Designing a nanobody against a bacterial NAD dependent epimerase/dehydratase family protein

Target sequence: MVFASSAQAVEGYPLDYQVRPDDAPRPKNLYGASKAFGEGIAAYFAHQEGLSALSVRLANFCALEAGRQISARAMSAFLSHRDAADLLDRCIRVTNVHHAVVHGISDNRYKRLSLEETSRLLGYHPQDDAFRLSGFV

Starting nanobody, numbered sequentially along the chain: QVKLEESGGGLVQAGRSLRLSCAASEHLSGFFLMGWFRQAPGKERESVAVISSILGRTSYADSVKGRFTISRDNAKKTLYLQMNSLKPEDTAVYYCAALYKDDEKGVSWGQGTQVTVSS

Structure prediction before any mutation:
């Protein structure tokens, strides 16, 4: 099972804090709260019913032109179309994973969500960097 | 919007050092990152060095790695660029920039300071 969670499930952390997959949910709105609830449901089915389950916290999924927007939130949370497609393909193909939370974010120089854990689990290495697209790096 | 005031530029001989300062009119805690950019005659503005406000993570252009060091002093509301082993290719107007955490405020730029490196 692949559950489409959201960076909104952890939006309550400071913008310049890099959220890890095992950080407790901290939503700022009911949409984010519903995604945090969905992550809990995925964990239940994985641990109690034996279903293989990945919860994917998708960041700001948008076109490359949007990655040129000069805003701390927009750049640090950017997720390009091609990086999202690569991540989801890896989530579908992965075997021997019982339960995990993974982060759907591009390789922004300063990332809202950490990639180390997701890269280790899935071999995910995103191509795009919103800070480079905007001229900051 | 914050006022950013650069100082420390000037004419300097190749191989020597300069230290640029950028005084901010606001506490640095409101910025997601701050950085130094430069523009040489006939070229586009380029990123030189960038520092994150909380983690202290830095990024440098390849052409300045090992020679330039970005730092900040939160108590003095000041960003620094230590420029060592200066080369004629470093000649440019150097700009300080601050990117707000608040998306509605965006980025603020200083007026620039001229650095000229002679052979």
């Amino acid at each position: 099972m692949v559950f489409a969670s959201s960076a909104q499930a952890v939006e309550g952390y400071p913008l310049d804090y890099q959220v890890r997959p095992d950080d407790a949910p901290r939503p700022k709105n009911l949409y984010g709260a519903s995604k945090a609830f969905g992550e809990g449901i995925a964990a239940y089915f994985a641990h109690q019913e034996g279903l293989s389950a990945l919860s994917v916290r998708l960041a700001n999924f948008c076109a490359l032109e949007a990655g040129r927007q000069i805003s701390a939130r927009a750049m640090s949370a950017f997720l390009s179309h091609r990086d999202a497609a690569d991540l989801l393909d890896r989530c579908i193909r992965v075997t021997n994973v019982h339960h995990a939370v993974v982060h759907g974010i591009s390789d922004n120089r300063y990332k809202r969500l950490s990639l180390e854990e997701t890269s280790r689990l899935l071999g995910y290495h995103p191509q795009d960097d919103a800070f480079r697209l905007s001229g900051f790096v | 919007q914050v006022k950013l005031e650069e100082s420390g530029g000037g004419l300097v001989q190749a191989g020597r050092s300069l230290r640029l300062s950028c005084a901010a009119s606001e506490h640095l805690s409101g910025f997601f990152l701050m950085g130094w950019f430069r523009q040489a005659p006939g070229k586009e503005r380029e990123s030189v060095a960038v520092i994150s406000s909380i983690l202290g993570r830095t990024s440098y252009a390849d052409s300045v790695k090992g020679r330039f060091t970005i730092s900040r002093d939160n108590a003095k509301k000041t960003l620094y660029l230590q420029m060592n082993s200066l080369k004629p290719e470093d000649t440019a107007v150097y700009y300080c920039a601050a990117l707000y955490k608040d998306d509605e405020k965006g980025v603020s730029w200083g007026q620039g300071t001229q650095v000229t490196v002679s052979s």

All structures and binding effects here are computational predictions, not experimental measurements.

The first step swaps D to Y at position 103, in the binder's CDR3, and predicted affinity is lower. The aspartate hydrogen bonds to the target's S71 and to the backbone of its R73, whereas the tyrosine merely rests against R73. A bulky ring seems a poor substitute for a compact hydrogen bond acceptor, and the starting design remains the incumbent.

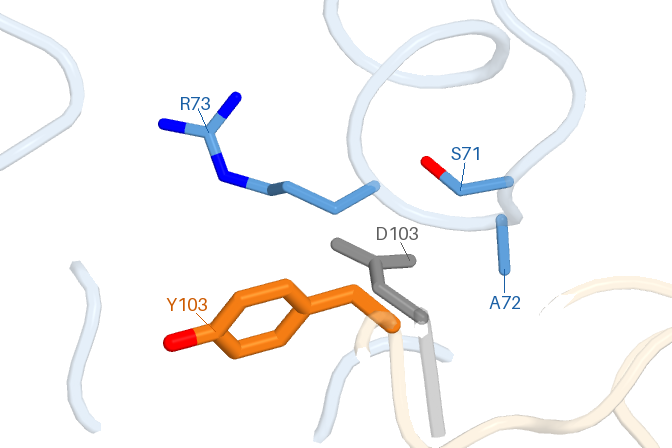
D to Y at position 103 beside the target's S71, A72 and R73, with the old side chain gray, the new one orange and target residues blue. Each close-up shows one of several predicted models, with close polar atoms joined by dashes; the discussion ignores those that don't recur across predictions.

Swapping F to I at position 32, in CDR1, brings a large predicted loss. The phenylalanine nestles among the target's L15, D16, A72, Y110 and F131, and with isoleucine the model cannot place the binder reliably. Being hydrophobic is apparently not enough here; the reach and flat face of the ring probably matter. F32 stays.

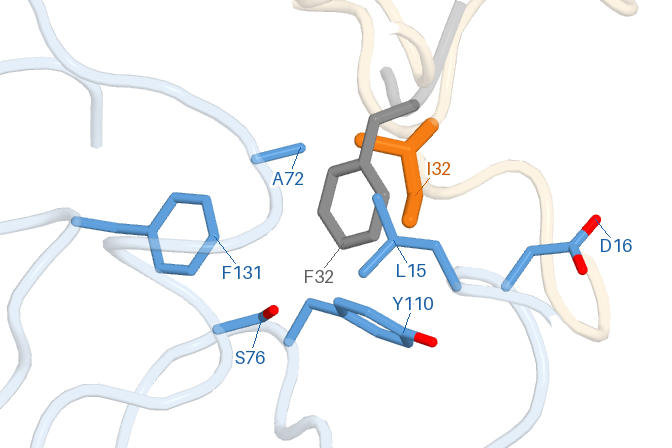
F to I at position 32, with the target's L15, D16, A72, Y110 and F131.

K to G at position 101, in CDR3, is computed to be unfavorable. The lysine's salt bridge to the target's D16 gives way to a backbone hydrogen bond with the target's R73. Nearby, the binder's Y100 gains a backbone bond to target A72, and its D103 trades a bond to the R73 backbone for a salt bridge with that arginine. These additions do not seem to repay the lost pairing with D16, and the lysine is kept.

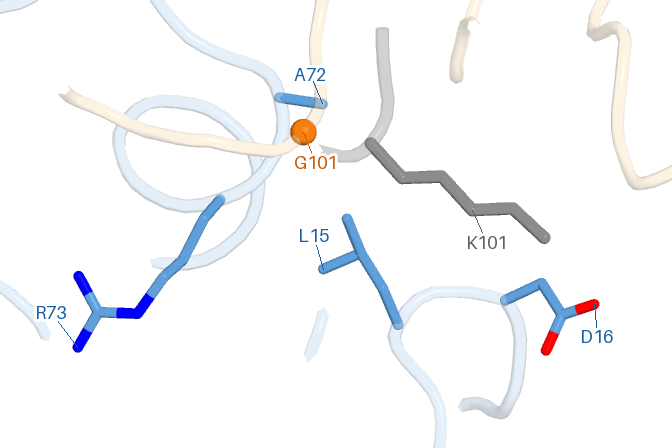
K to G at position 101, with the target's L15, D16, A72 and R73.

With T to I at position 58, in CDR2, predicted affinity is essentially unchanged. Either residue only grazes the target's Y110, so the added hydrophobicity has little to work against. The swap is not taken up.

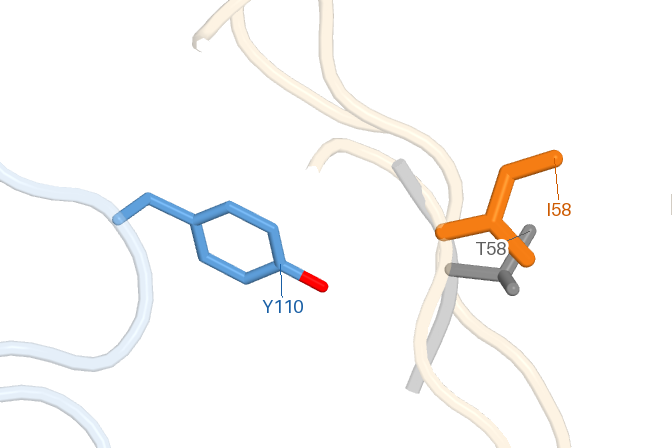
T to I at position 58, near the target's Y110.

The next step combines F to S at position 32 with L to V at position 33, both in CDR1. By the model, this variant is far less likely to bind, and its position on the target becomes uncertain. The incumbent's L33 lies against the target's Y110, F131 and F136, continuing the hydrophobic surface of the binder's F32. Shrinking both plausibly hollows out that surface, though their shares cannot be separated. Both swaps are dropped.

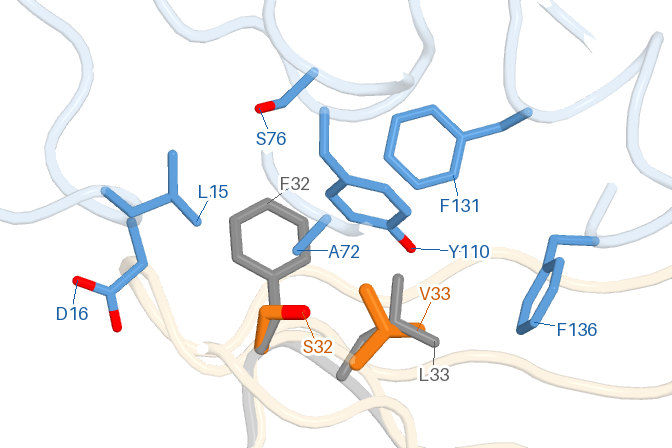
F to S at position 32 and L to V at position 33, laid onto the earlier design's pose, with the target's L15, A72, Y110, F131 and F136.

L to R at position 99, in CDR3, makes predicted affinity much lower. The leucine fits against the target's S71, A72 and M75, while the arginine variant has no dependable docking arrangement. A long, charged side chain is probably hard to accommodate on this close, mostly nonpolar patch, so leucine remains.

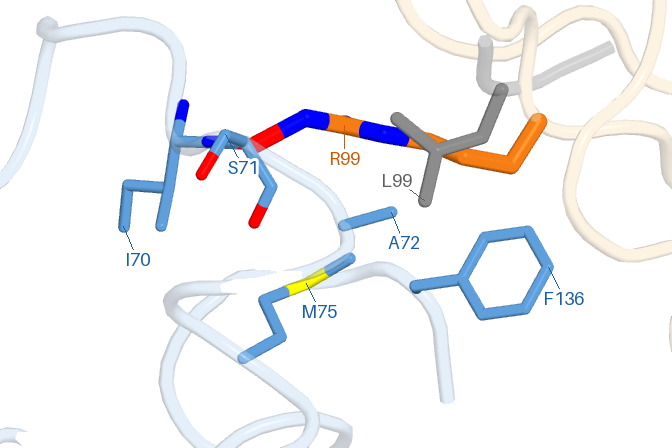
L to R at position 99, with the target's I70, S71, A72, M75 and F136.

A predicted loss follows from S to V at position 52, in CDR2. Valine lies against the target's Y110 just as serine does, and elsewhere the binder's D103 stops packing against target R73. The local contacts do not explain the result, although a branched side chain may be awkward beside the ring. Serine is retained.

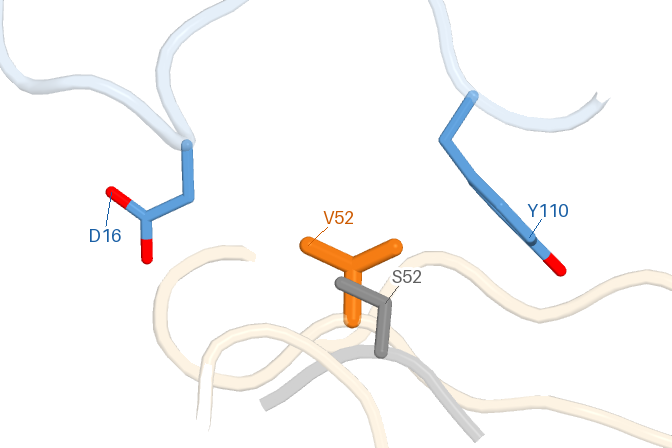
S to V at position 52, with the target's D16 and Y110.

Y to F at position 100, in CDR3, gives no clear predicted gain or loss. With or without its hydroxyl, the residue only brushes the target's A72. The binder's D103 again loses its packing against target R73, this time without evident cost, so that contact is unlikely to explain the previous loss alone. The incumbent stands.

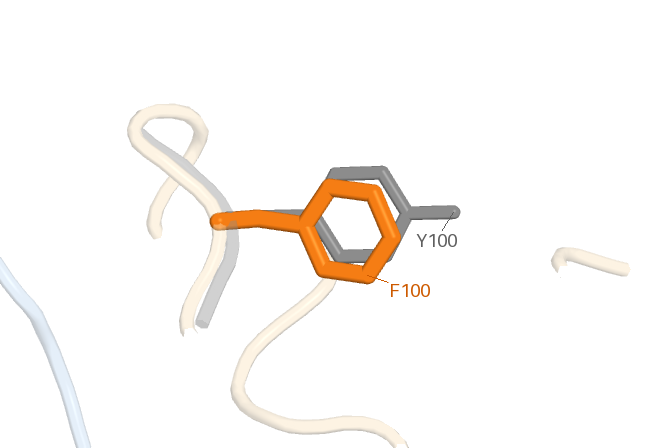
Y to F at position 100, with no target residue close enough to be drawn.

Back in CDR1, F to V at position 32 is computed to be strongly unfavorable. The ring's contacts, spanning the target's L15 to its Y110 and F131, give way to no trustworthy binding mode. As with isoleucine, a smaller aliphatic group seems unable to fill the space, and phenylalanine stays.

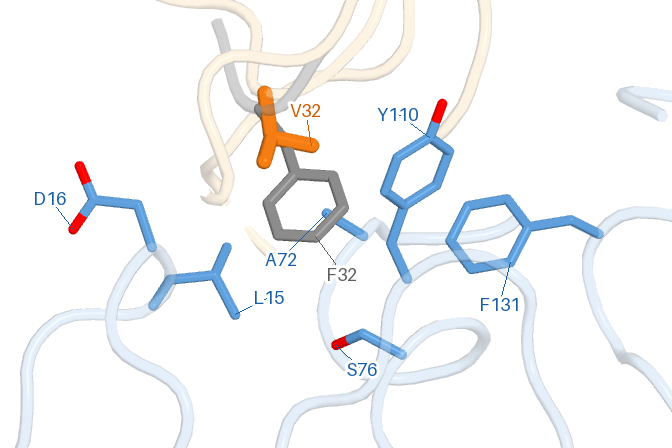
F to V at position 32, with the target's L15, D16, A72, Y110 and F131.

After G to R at position 30, also in CDR1, the binder is about as likely to bind as before, by the model. Neither residue makes lasting contact with the target, so the new charge appears to find no partner. The swap is set aside.

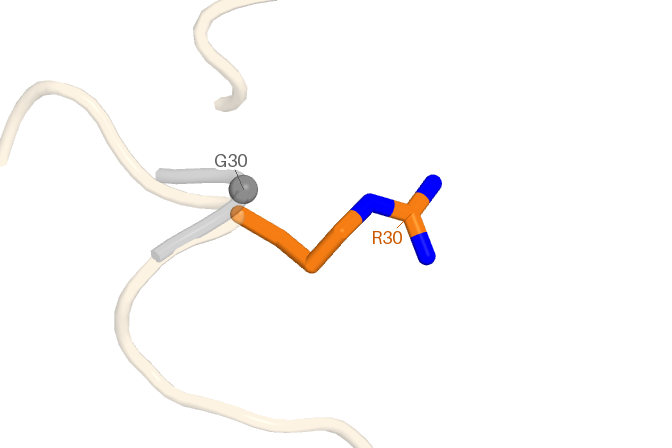
G to R at position 30, with no target residue near enough to be shown.

Pairing L to V at position 55, in CDR2, with L to F at position 99, in CDR3, produces a large predicted loss. The model no longer settles on a placement. The binder's L55 only skims the target's D16, whereas its L99 sits against target S71, A72 and M75. Crowding by the new ring is therefore the likelier cause, but this step does not isolate it. Neither swap is kept.

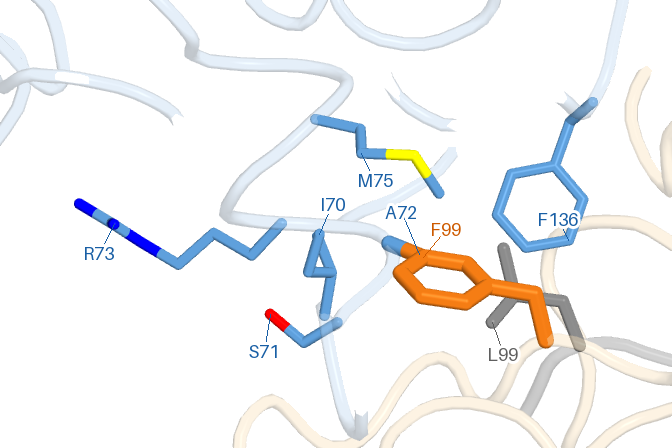
L to F at position 99, with the target's S71, A72, R73, M75 and F136.

For S to N at position 59, in CDR2, predicted affinity is higher. Serine hydrogen bonds to the target's R109; asparagine keeps that bond and also reaches the target's V137. The longer side chain seems to add packing while remaining polar enough for this neighborhood. This design becomes the incumbent.

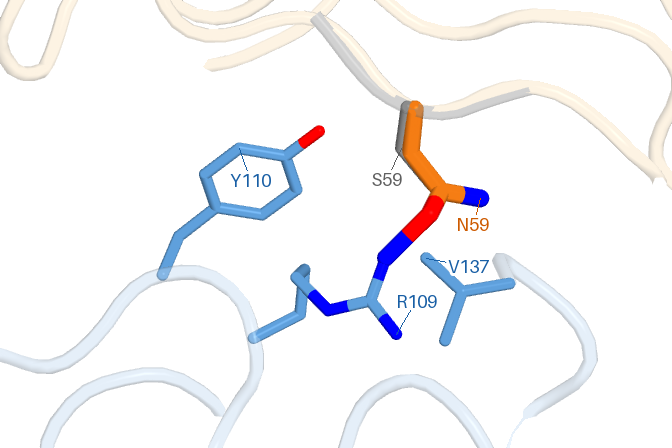
S to N at position 59, with the target's R109, Y110 and V137.

Y to F at position 100, now tried with N59 in place, is computed to be unfavorable. Both residues still make only glancing contact with the target's A72, so the contacts do not say why a previously neutral swap now costs something. Tyrosine is retained.

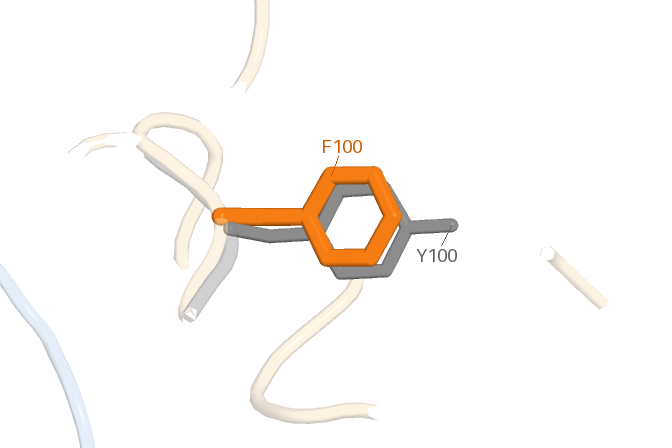
Y to F at position 100 in the N59 design, with no target residue close enough to be drawn.

Together, L to R at position 55, in CDR2, and V to L at position 107, in CDR3, give a predicted gain. Position 55 has no persistent target contact before or after. The incumbent's V107 touches only the target's I70, while leucine reaches both I70 and F136. Fuller hydrophobic packing is a plausible explanation, but neither swap is tested alone, so the credit stays with the pair. Both enter the incumbent.

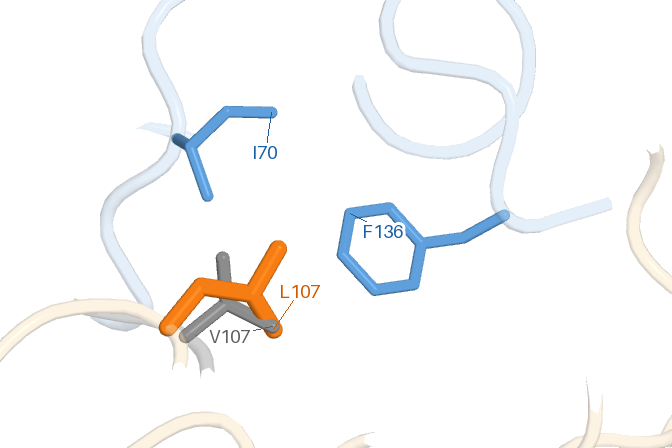
V to L at position 107, with the target's I70 and F136.

Reverting N to S at position 59 leaves the binder less likely to bind, by the model. In this incumbent the asparagine packs against the target's V137 without a steady bond to its R109, and serine makes only faint contact with target R109, Y110 and V137. Taken with the forward swap, this suggests that reaching V137 is what favors asparagine, which stays.

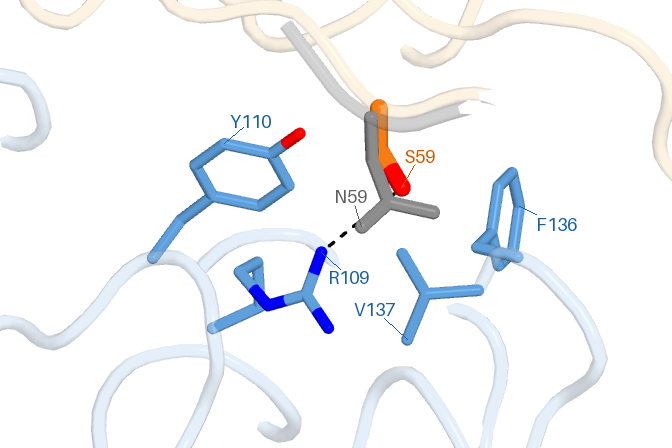
N to S at position 59, with the target's R109, Y110, F136 and V137.

I to R at position 54, in CDR2, is computed to be favorable. Isoleucine rests against the target's D16 and Y110; arginine gives up Y110, packs against D16 and Y17, and forms a salt bridge with D16. The binder's S53 loses a hydrogen bond to that aspartate, while its R57 gains one to the backbone of target R109. A positive charge likely suits the acidic D16 better than a hydrocarbon does, and R54 joins the incumbent.

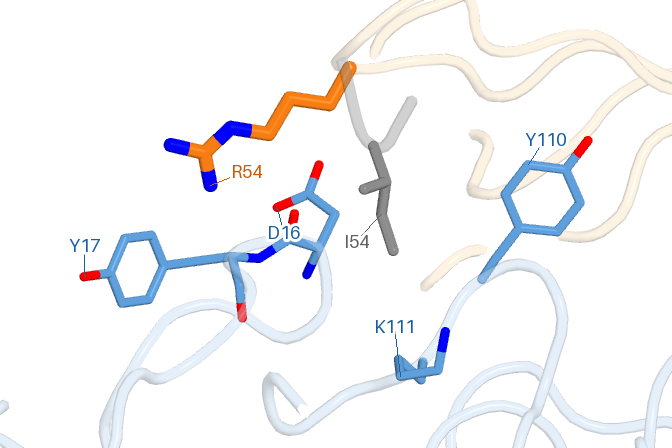
I to R at position 54, with the target's D16, Y17, Y110 and K111.

With L to W at position 99, in CDR3, predicted affinity is far lower. The leucine's fit against the target's S71 and A72 is lost along with any convincing placement of the binder. Arginine, phenylalanine and tryptophan are all larger than leucine, so limited room would account for every variant tried here. L99 is kept.

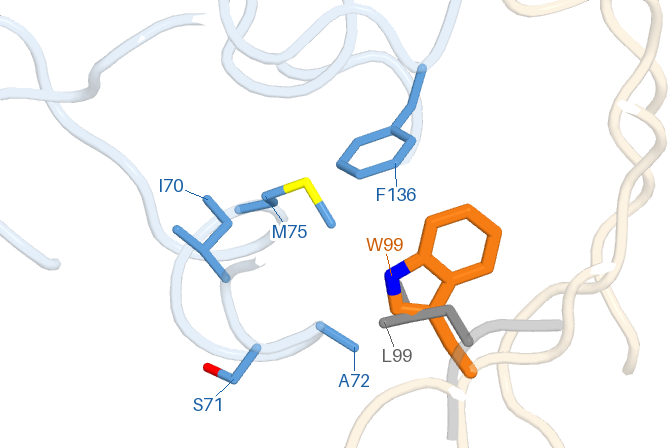
L to W at position 99, with the target's I70, S71, A72, M75 and F136.

Two CDR2 swaps, S to T at position 52 and R to Y at position 57, bring a large predicted loss. Threonine keeps serine's contact with the target's Y110. The binder's R57, despite lying near the like charge of target R109, hydrogen bonds to that residue's backbone, packs against Y110 and makes a backbone bond with it; tyrosine hardly meets Y110. The binder's T58 also loses its backbone bond to R109, and its K101 no longer packs against target D16. The lost bonds probably matter, but threonine is branched like the valine tried earlier and may share the blame. Neither swap is adopted.

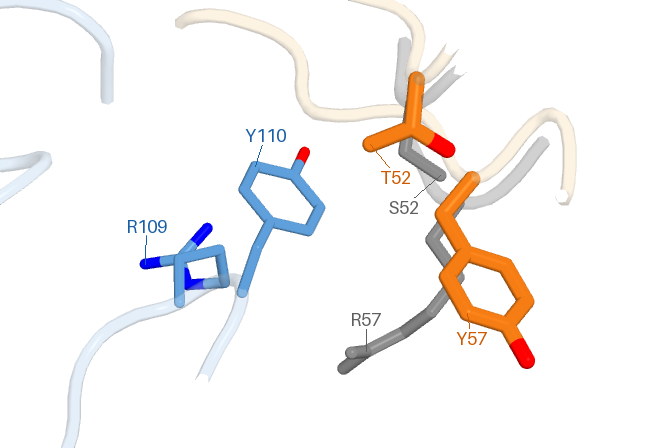
R to Y at position 57 and S to T at position 52, with the target's R109 and Y110.

The best design overall carries I to R at position 54, L to R at position 55, S to N at position 59 and V to L at position 107. Its interface is modelled with confidence, and its predicted affinity is much higher than the starting design's.

Final sequence: QVKLEESGGGLVQAGRSLRLSCAASEHLSGFFLMGWFRQAPGKERESVAVISSRRGRTNYADSVKGRFTISRDNAKKTLYLQMNSLKPEDTAVYYCAALYKDDEKGLSWGQGTQVTVSS

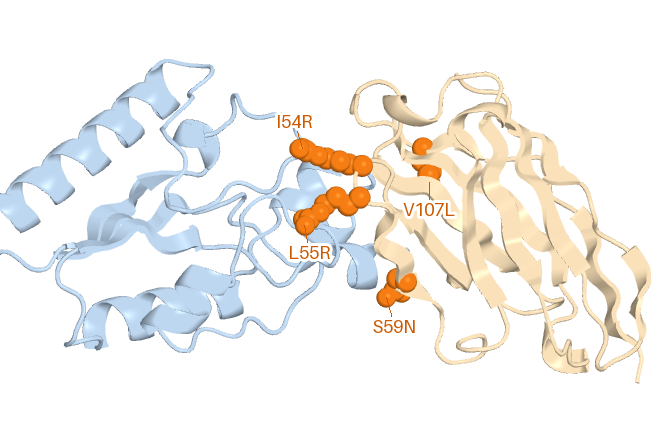
The whole final complex, with the target pale blue, the binder pale orange and the side chains that differ from the start as orange spheres.

For this target, the predictions favor a hydrophobic center with well-matched polar groups around it. The binder's F32 and L33 cover the target's Y110 and F131, and position 32 prefers its aromatic ring to every smaller residue tried. Leucine at 99 suits the target's S71 and A72, and leucine at 107, introduced alongside R55, spans target I70 and F136. The binder's F37, S47 and V50 also meet F136, though they go untested.

Around that center, the predictions favor positive side chains at binder positions 54 and 101 facing the target's D16, aspartate at 103 bonding to target S71 and the R73 backbone, and asparagine at 59 reaching target V137. They also support keeping a small serine at 52 and, less certainly, arginine at 57 along the target's R109 and Y110. What they disfavor is shrinking position 32, enlarging 99, branching 52, or giving up the charged groups at 101 and 103. The swaps tried at 30, 58 and 100, where side chains have little or no contact with the target, offer no predicted gain.